The target is a phasin protein from Sphingosinicella.

Target sequence: MKDQTEFYQERIAAAQRAITEAVLMNVRKQAILARDRWIELARQHTHNLLEGEKVRTAKLARDAERELAAAAFGS

Starting nanobody, numbered sequentially along the chain: DVQLQASGGGSVQAGGSLRLSCVASQNISDNAPPGWYRQVPGSQRERVALIIVDGILYAGSVEGRFTISRDNAKNSIYLQMNNLKPEDSAVYYCRAWVDDSYWGQGTQVTVSS

Computed backbone of the complex, before any changes:
Amino acid sequence: MKDQTEFYQERIAAAQRAITEAVLMNVRKQAILARDRWIELARQHTHNLLEGEKVRTAKLARDAERELAAAAFGS
Amino acid sequence: DVQLQASGGGSVQAGGSLRLSCVASQNISDNAPPGWYRQVPGSQRERVALIIVDGILYAGSVEGRFTISRDNAKNSIYLQMNNLKPEDSAVYYCRAWVDDSYWGQGTQVTVSS
Repeated sequence: MKDQTEFYQERIAAAQRAITEAVLMNVRKQAILARDRWIELARQHTHNLLEGEKVRTAKLARDAERELAAAAFGS
Repeated sequence: DVQLQASGGGSVQAGGSLRLSCVASQNISDNAPPGWYRQVPGSQRERVALIIVDGILYAGSVEGRFTISRDNAKNSIYLQMNNLKPEDSAVYYCRAWVDDSYWGQGTQVTVSS
């Protein structure tokens, strides 16, 4: 619905900086898990945007079909 | 210090075409979808096109007229803009994941009637 791609990109970037700055192995492992979680959420968000566009496009095509049928009968 | 550079803008008459290029200093990562945004002064930035895993997202106002593409060997993203209209006038920014996400230097597109 709302385009939040920049929000997710910022969260992924912050997690990547935490990976780069981590000195201890356990801290780095937790940062990697966090980054991968944000990447998955971001992919789900963009998938949902694409699916929404498919639904809207299908509705426009059905509406256009009805307009053509109505015009044919109205002549 | 700039990891992403946009170019190819300019002035054209309505109905014209332009091709924007966005070149990254390193490989473009799959951590985030690469794409193009545009902004006119006083307005919010608008998503124009994104390359995602399962397709390409276009803004409804540009679908059928703009084509986004990617060349991994050149670390580049392109936006082919056809049948340009005055309402397409804006500063166009590319985004791609290069180490961190960056907004590149924008390129101005001006379409005259």

All structures and binding effects described here were computed, not measured.

## Variant 1: positions 57 and 101

L57->A in the nanobody's CDR2 and S101->G in CDR3 were together computed to be unfavorable. Both trimmed a side chain, but neither the start nor the variant could be placed reliably on the target, so contacts offered no explanation.

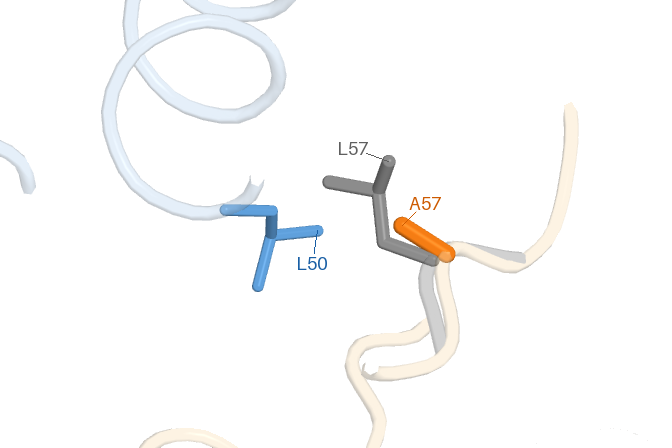
L57->A near target L50, with the old side chain in gray, the new one in orange and target residues in blue. The close-ups each come from a single predicted structure, whose polar contacts are dashed; the text follows the consensus of the predictions, so the two can differ.

## Variant 2: positions 31 and 99

With N31->V in CDR1 and D99->S in CDR3, the prediction was essentially unchanged. The pair removed an amide and a negative charge, and the pose stayed uncertain.

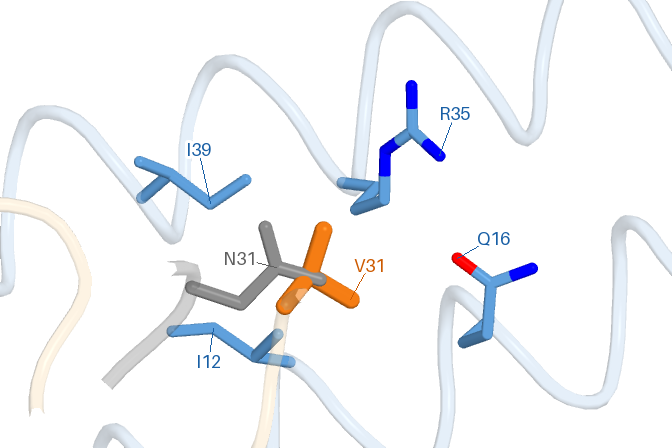
N31->V with target I12, Q16, R35 and I39.

## Variant 3: positions 52 and 57

Shortening two CDR2 side chains, I52->V and L57->A, was predicted to destabilize the complex. Both variants containing A57 had now fared poorly, hinting that leucine was useful there, though neither tested it alone or gave a trustworthy pose.

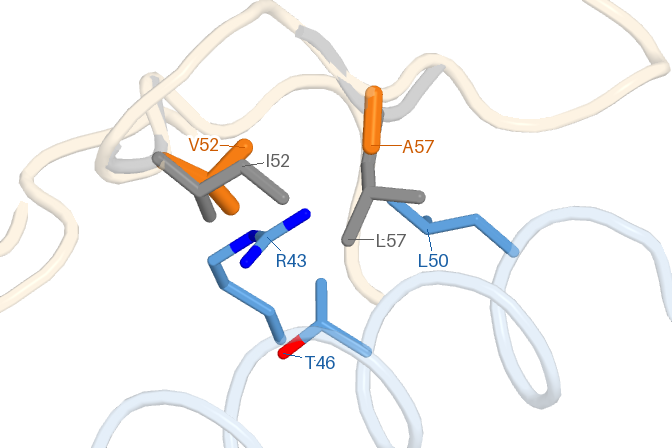
I52->V and L57->A with target R43, T46 and L50.

## Variant 4: position 99

The modelled interface deteriorated with D99->T alone. No dependable pose emerged to show why, and the starting sequence remained the running best.

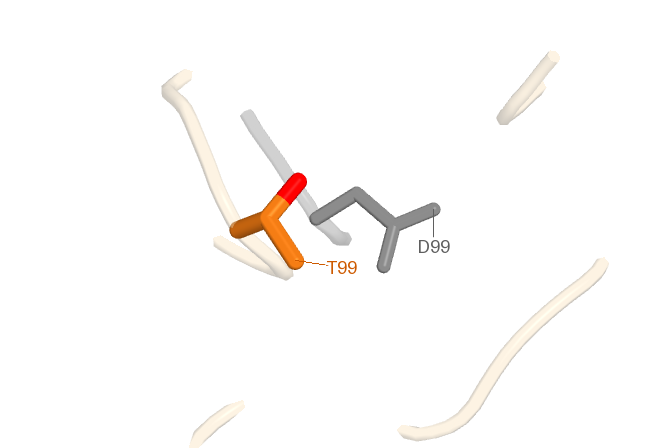
D99->T, with no target residue close enough to draw.

## Variant 5: positions 30, 100 and 101

D30->P in CDR1, with D100->E and S101->M in CDR3, made little computed difference. The nanobody's placement was still unresolved, so the mutations were set aside.

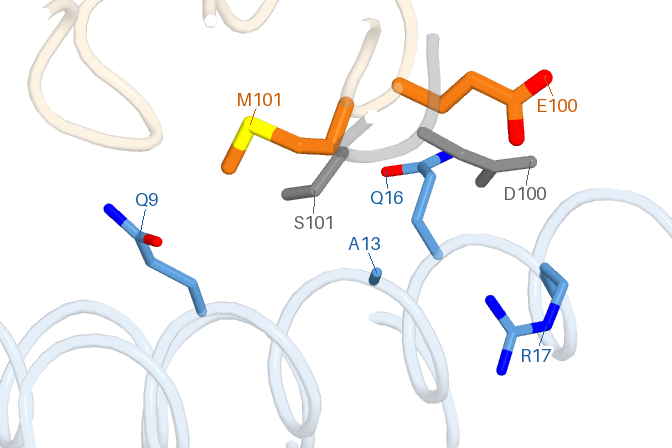
D100->E and S101->M with target Q9, A13, Q16 and R17.

## Variant 6: positions 33 and 99

Combining P33->T in CDR1 with D99->T improved the modelled interface, and this became the running best. A confident pose appeared for the first time. The nanobody's T33 packed against target Q9 and hydrogen-bonded to it, while T99 lay against target Q16 and R17, with a backbone hydrogen bond to R17.

Since D99->T alone had been unfavorable, P33->T made the difference in this background. Threonine offers a hydroxyl and a backbone NH, both absent from proline, which plausibly suited the glutamine's amide.

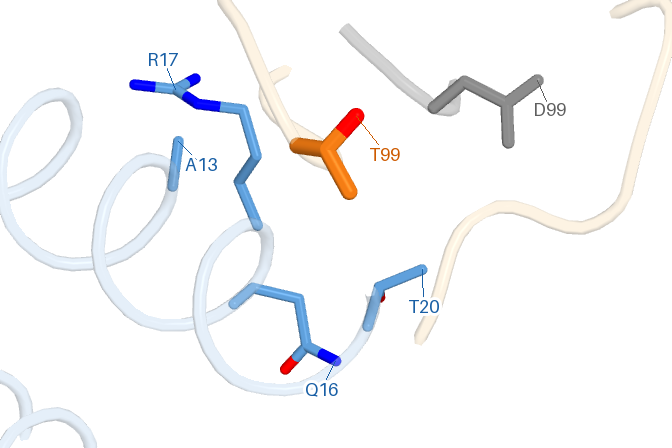
D99->T with target A13, Q16, R17 and T20.

## Variant 7: position 55

G55->L in CDR2 was predicted to stabilize the complex greatly and was carried forward. Glycine had made no lasting contact, whereas leucine nestled against target R43, T46, H47 and L50. These residues line one face of a helix, and their nonpolar portions probably gave it a place to bury its side chain.

Nearby, the nanobody's I52 gained contact with target A42, and L57 with target T46. The polar contacts shifted too: nanobody R95 switched its salt bridge from target E10 to E6, while framework residues Y37 and R47 let go of E6.

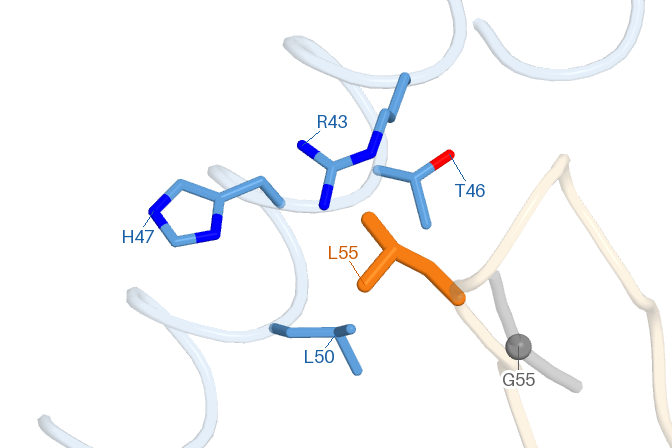
G55->L with target R43, T46, H47 and L50.

## Variant 8: positions 33 and 55

The modelled interface deteriorated sharply under T33->P and L55->F. Proline still touched target Q9 but lost the hydrogen bond, and the nanobody's W97 lost its own bond to Q9. Phenylalanine reached the same target residues as leucine, while the shifts around target E6 and E10 reversed. Weaker bonding to Q9 would fit variant 6, but the bulkier ring may have contributed as well.

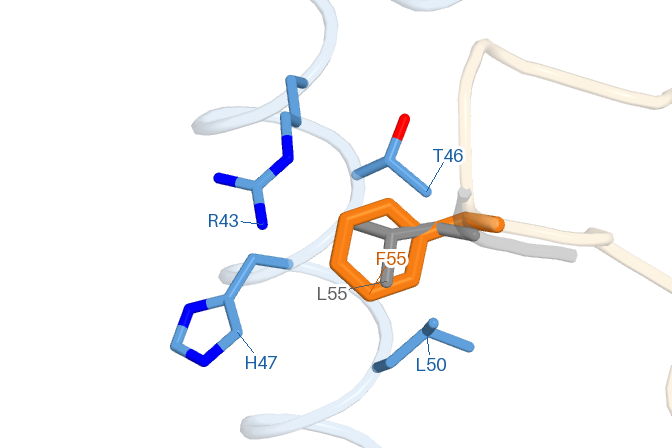
L55->F with target R43, T46, H47 and L50.

## Variant 9: position 100

D100->N in CDR3 was computed to be roughly neutral and was not kept. Aspartate had only grazed target A13 and R17, whereas asparagine hydrogen-bonded to R17. A bond at the edge of an interface competes with water, which may explain why it added so little.

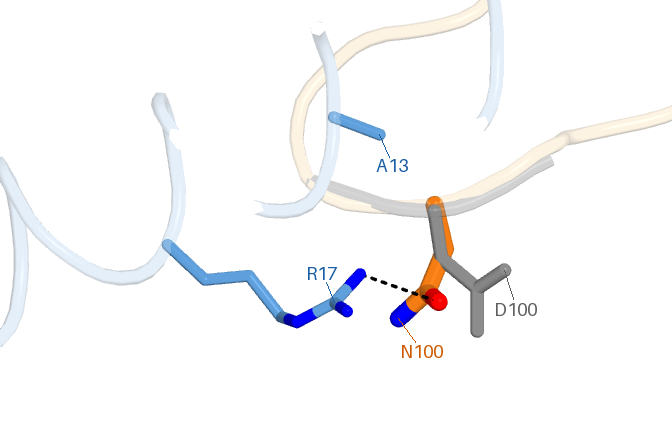
D100->N with target A13 and R17.

## Variant 10: positions 31, 33 and 54

N31->V, T33->I and the CDR2 mutation D54->N were together computed to be strongly unfavorable. Valine lost the contact that N31 had made with target I39. Isoleucine kept the packing on target Q9 but had no hydroxyl to bond with it, and N54 merely brushed target R43, where aspartate had formed a salt bridge. The nanobody's W97 also lost its packing on target E6 and its bond to Q9. The missing polar interactions were likely culprits, though their shares could not be separated.

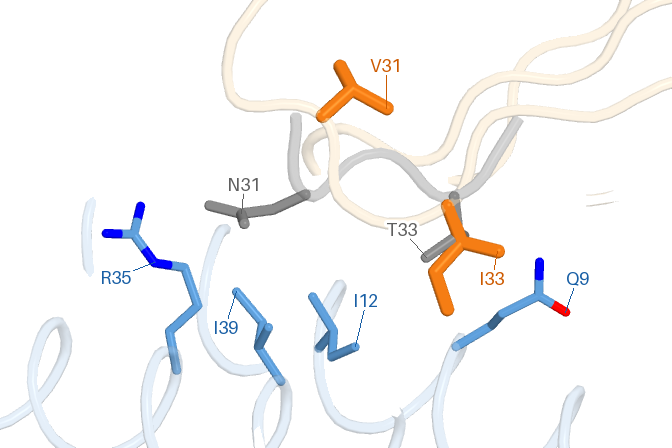
N31->V and T33->I with target Q9, I12, R35 and I39.

## Variant 11: positions 31 and 50

The prediction hardly moved for N31->L and the nanobody's CDR2 mutation L50->V, so the running best stood. Position 31 again lost touch with target I39, suggesting that this contact was dispensable. Position 50 had only skimmed target T5 and Q9, and valine still skimmed Q9.

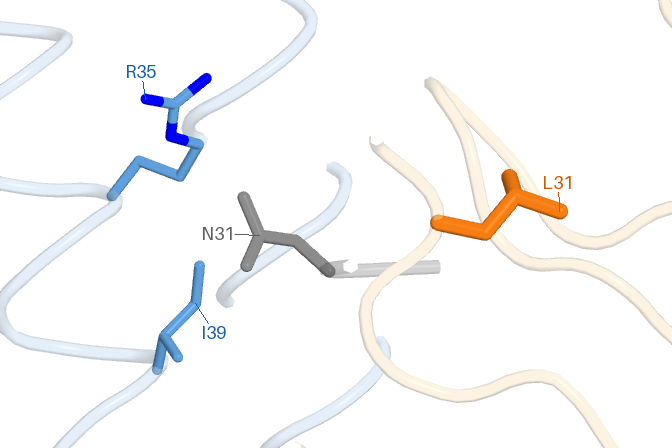
N31->L with target R35 and I39.

## Variant 12: positions 34, 58 and 100

P34->V in CDR1, Y58->A in CDR2 and D100->S were jointly predicted to stabilize the complex, giving a new running best. Positions 34 and 58 had no persistent target contact before or after, and S100 only grazed target A13.

The larger changes came elsewhere. Nanobody Y37 regained its hydrogen bond to target E6, R47 regained its salt bridge there, and L57 traded target T46 for T5. Nanobody I52 left target A42, and L55 left target L50. The mutations may have acted indirectly by reseating the loops, but none could be credited individually.

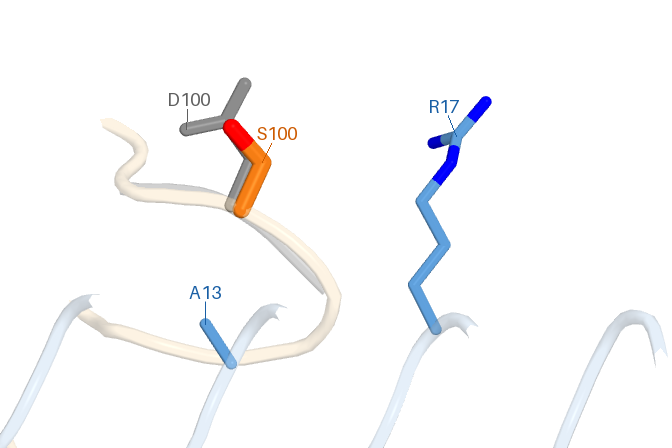
D100->S with target A13 and R17.

## Variant 13: position 52

I52->N was predicted to destabilize the complex severely. Isoleucine had packed on target T46. Asparagine hydrogen-bonded to it instead, and the nanobody's L55 lost contact with target H47. The new bond apparently could not repay the loss of nonpolar packing on this helix face.

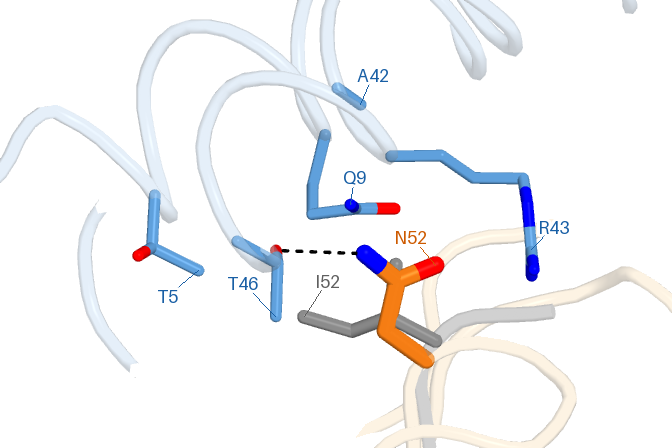
I52->N with target T5, Q9, A42, R43 and T46.

## Variant 14: position 99

T99->V was computed to be unfavorable. Valine is close to threonine in shape, and it kept the packing on target Q16 and R17 while making a backbone hydrogen bond to R17. The contacts therefore did not explain the decline, although a hydroxyl may suit these polar surroundings better than a methyl.

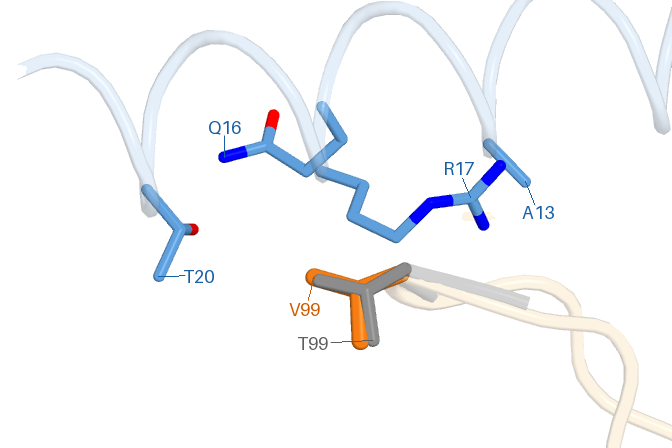
T99->V with target A13, Q16, R17 and T20.

## Variant 15: position 99

With T99->W, the modelled interface deteriorated. Tryptophan packed on target R17 and made the backbone hydrogen bond, but no longer rested on Q16. Taken with valine, this suggested that extra hydrophobicity was unhelpful here, whether compact or bulky.

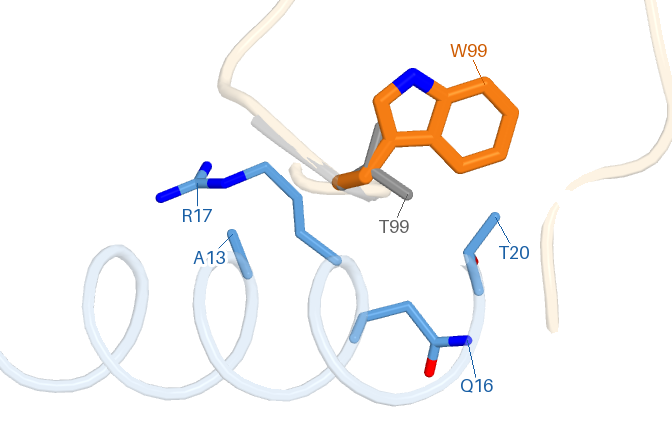
T99->W with target A13, Q16, R17 and T20.

## Variant 16: positions 31, 54 and 57

N31->L, D54->N and L57->K together made the modelled interface deteriorate steeply. L31 packed on target I39, which asparagine had only grazed. K57 left target T5, kept L50, added L49 and formed a salt bridge with target E53. Meanwhile, position 54's salt bridge to target R43 became a hydrogen bond, and the nanobody's L55 stopped packing on R43.

Both variants containing D54->N had done very poorly, pointing to a need for negative charge there, though that mutation was never tested alone.

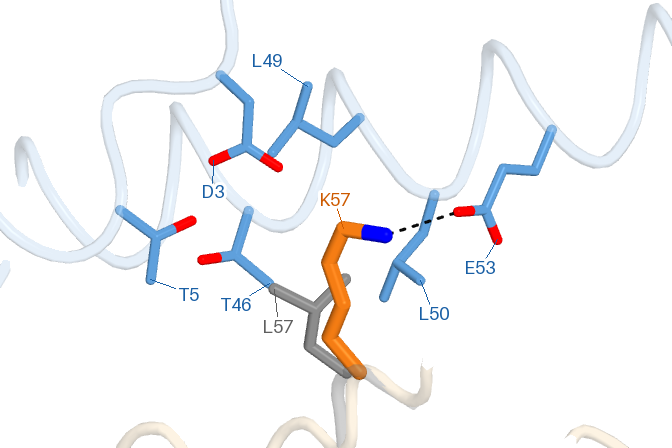
L57->K with target D3, T5, T46, L49, L50 and E53.

## What the predictions favor

The best design overall was variant 12, carrying P33->T, P34->V, G55->L, Y58->A, D99->T and D100->S. It had a confident pose and a far more favorable computed interface than the start.

Final sequence: DVQLQASGGGSVQAGGSLRLSCVASQNISDNATVGWYRQVPGSQRERVALIIVDLILAAGSVEGRFTISRDNAKNSIYLQMNNLKPEDSAVYYCRAWVTSSYWGQGTQVTVSS

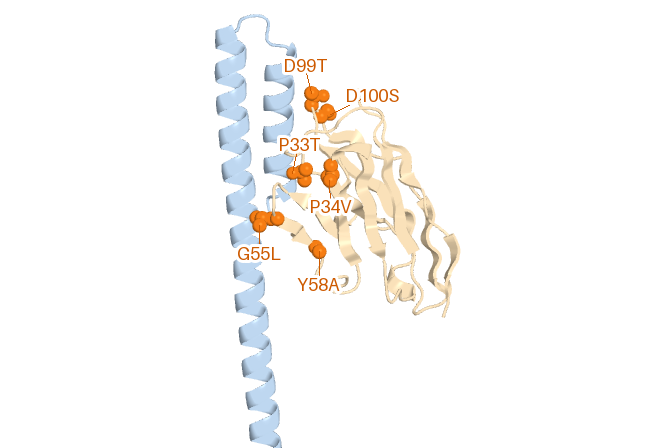
The final complex, with the target in pale blue, the nanobody in pale orange and side chains that differ from the start as orange spheres.

On the target helix bearing R43, T46, H47 and L50, the predictions favor aliphatic side chains from CDR2. The clearest evidence is for leucine at 55 and isoleucine at 52, flanked by V53 against target R43 and L57 against target T5 and L50. Aspartate at 54 appears to be the preferred partner for target R43.

The target's N-terminal stretch calls for more polar partners. Nanobody T33 hydrogen-bonds to target Q9, and T99 supplies a small polar side chain against target Q16 and R17. Among positions never mutated, nanobody R47 pairs with target D3 and E6, Y37 bonds to E6, R95 pairs with E10, and W97 lies across E6, Q9, E10 and A13.

The predictions argue against asparagine at 52 and valine or tryptophan at 99. Less firmly, they discourage losing the hydroxyl at 33, the charge at 54 or the leucine at 57. An added hydrogen bond or salt bridge was no guarantee of a better modelled interface, especially when existing packing was lost with it.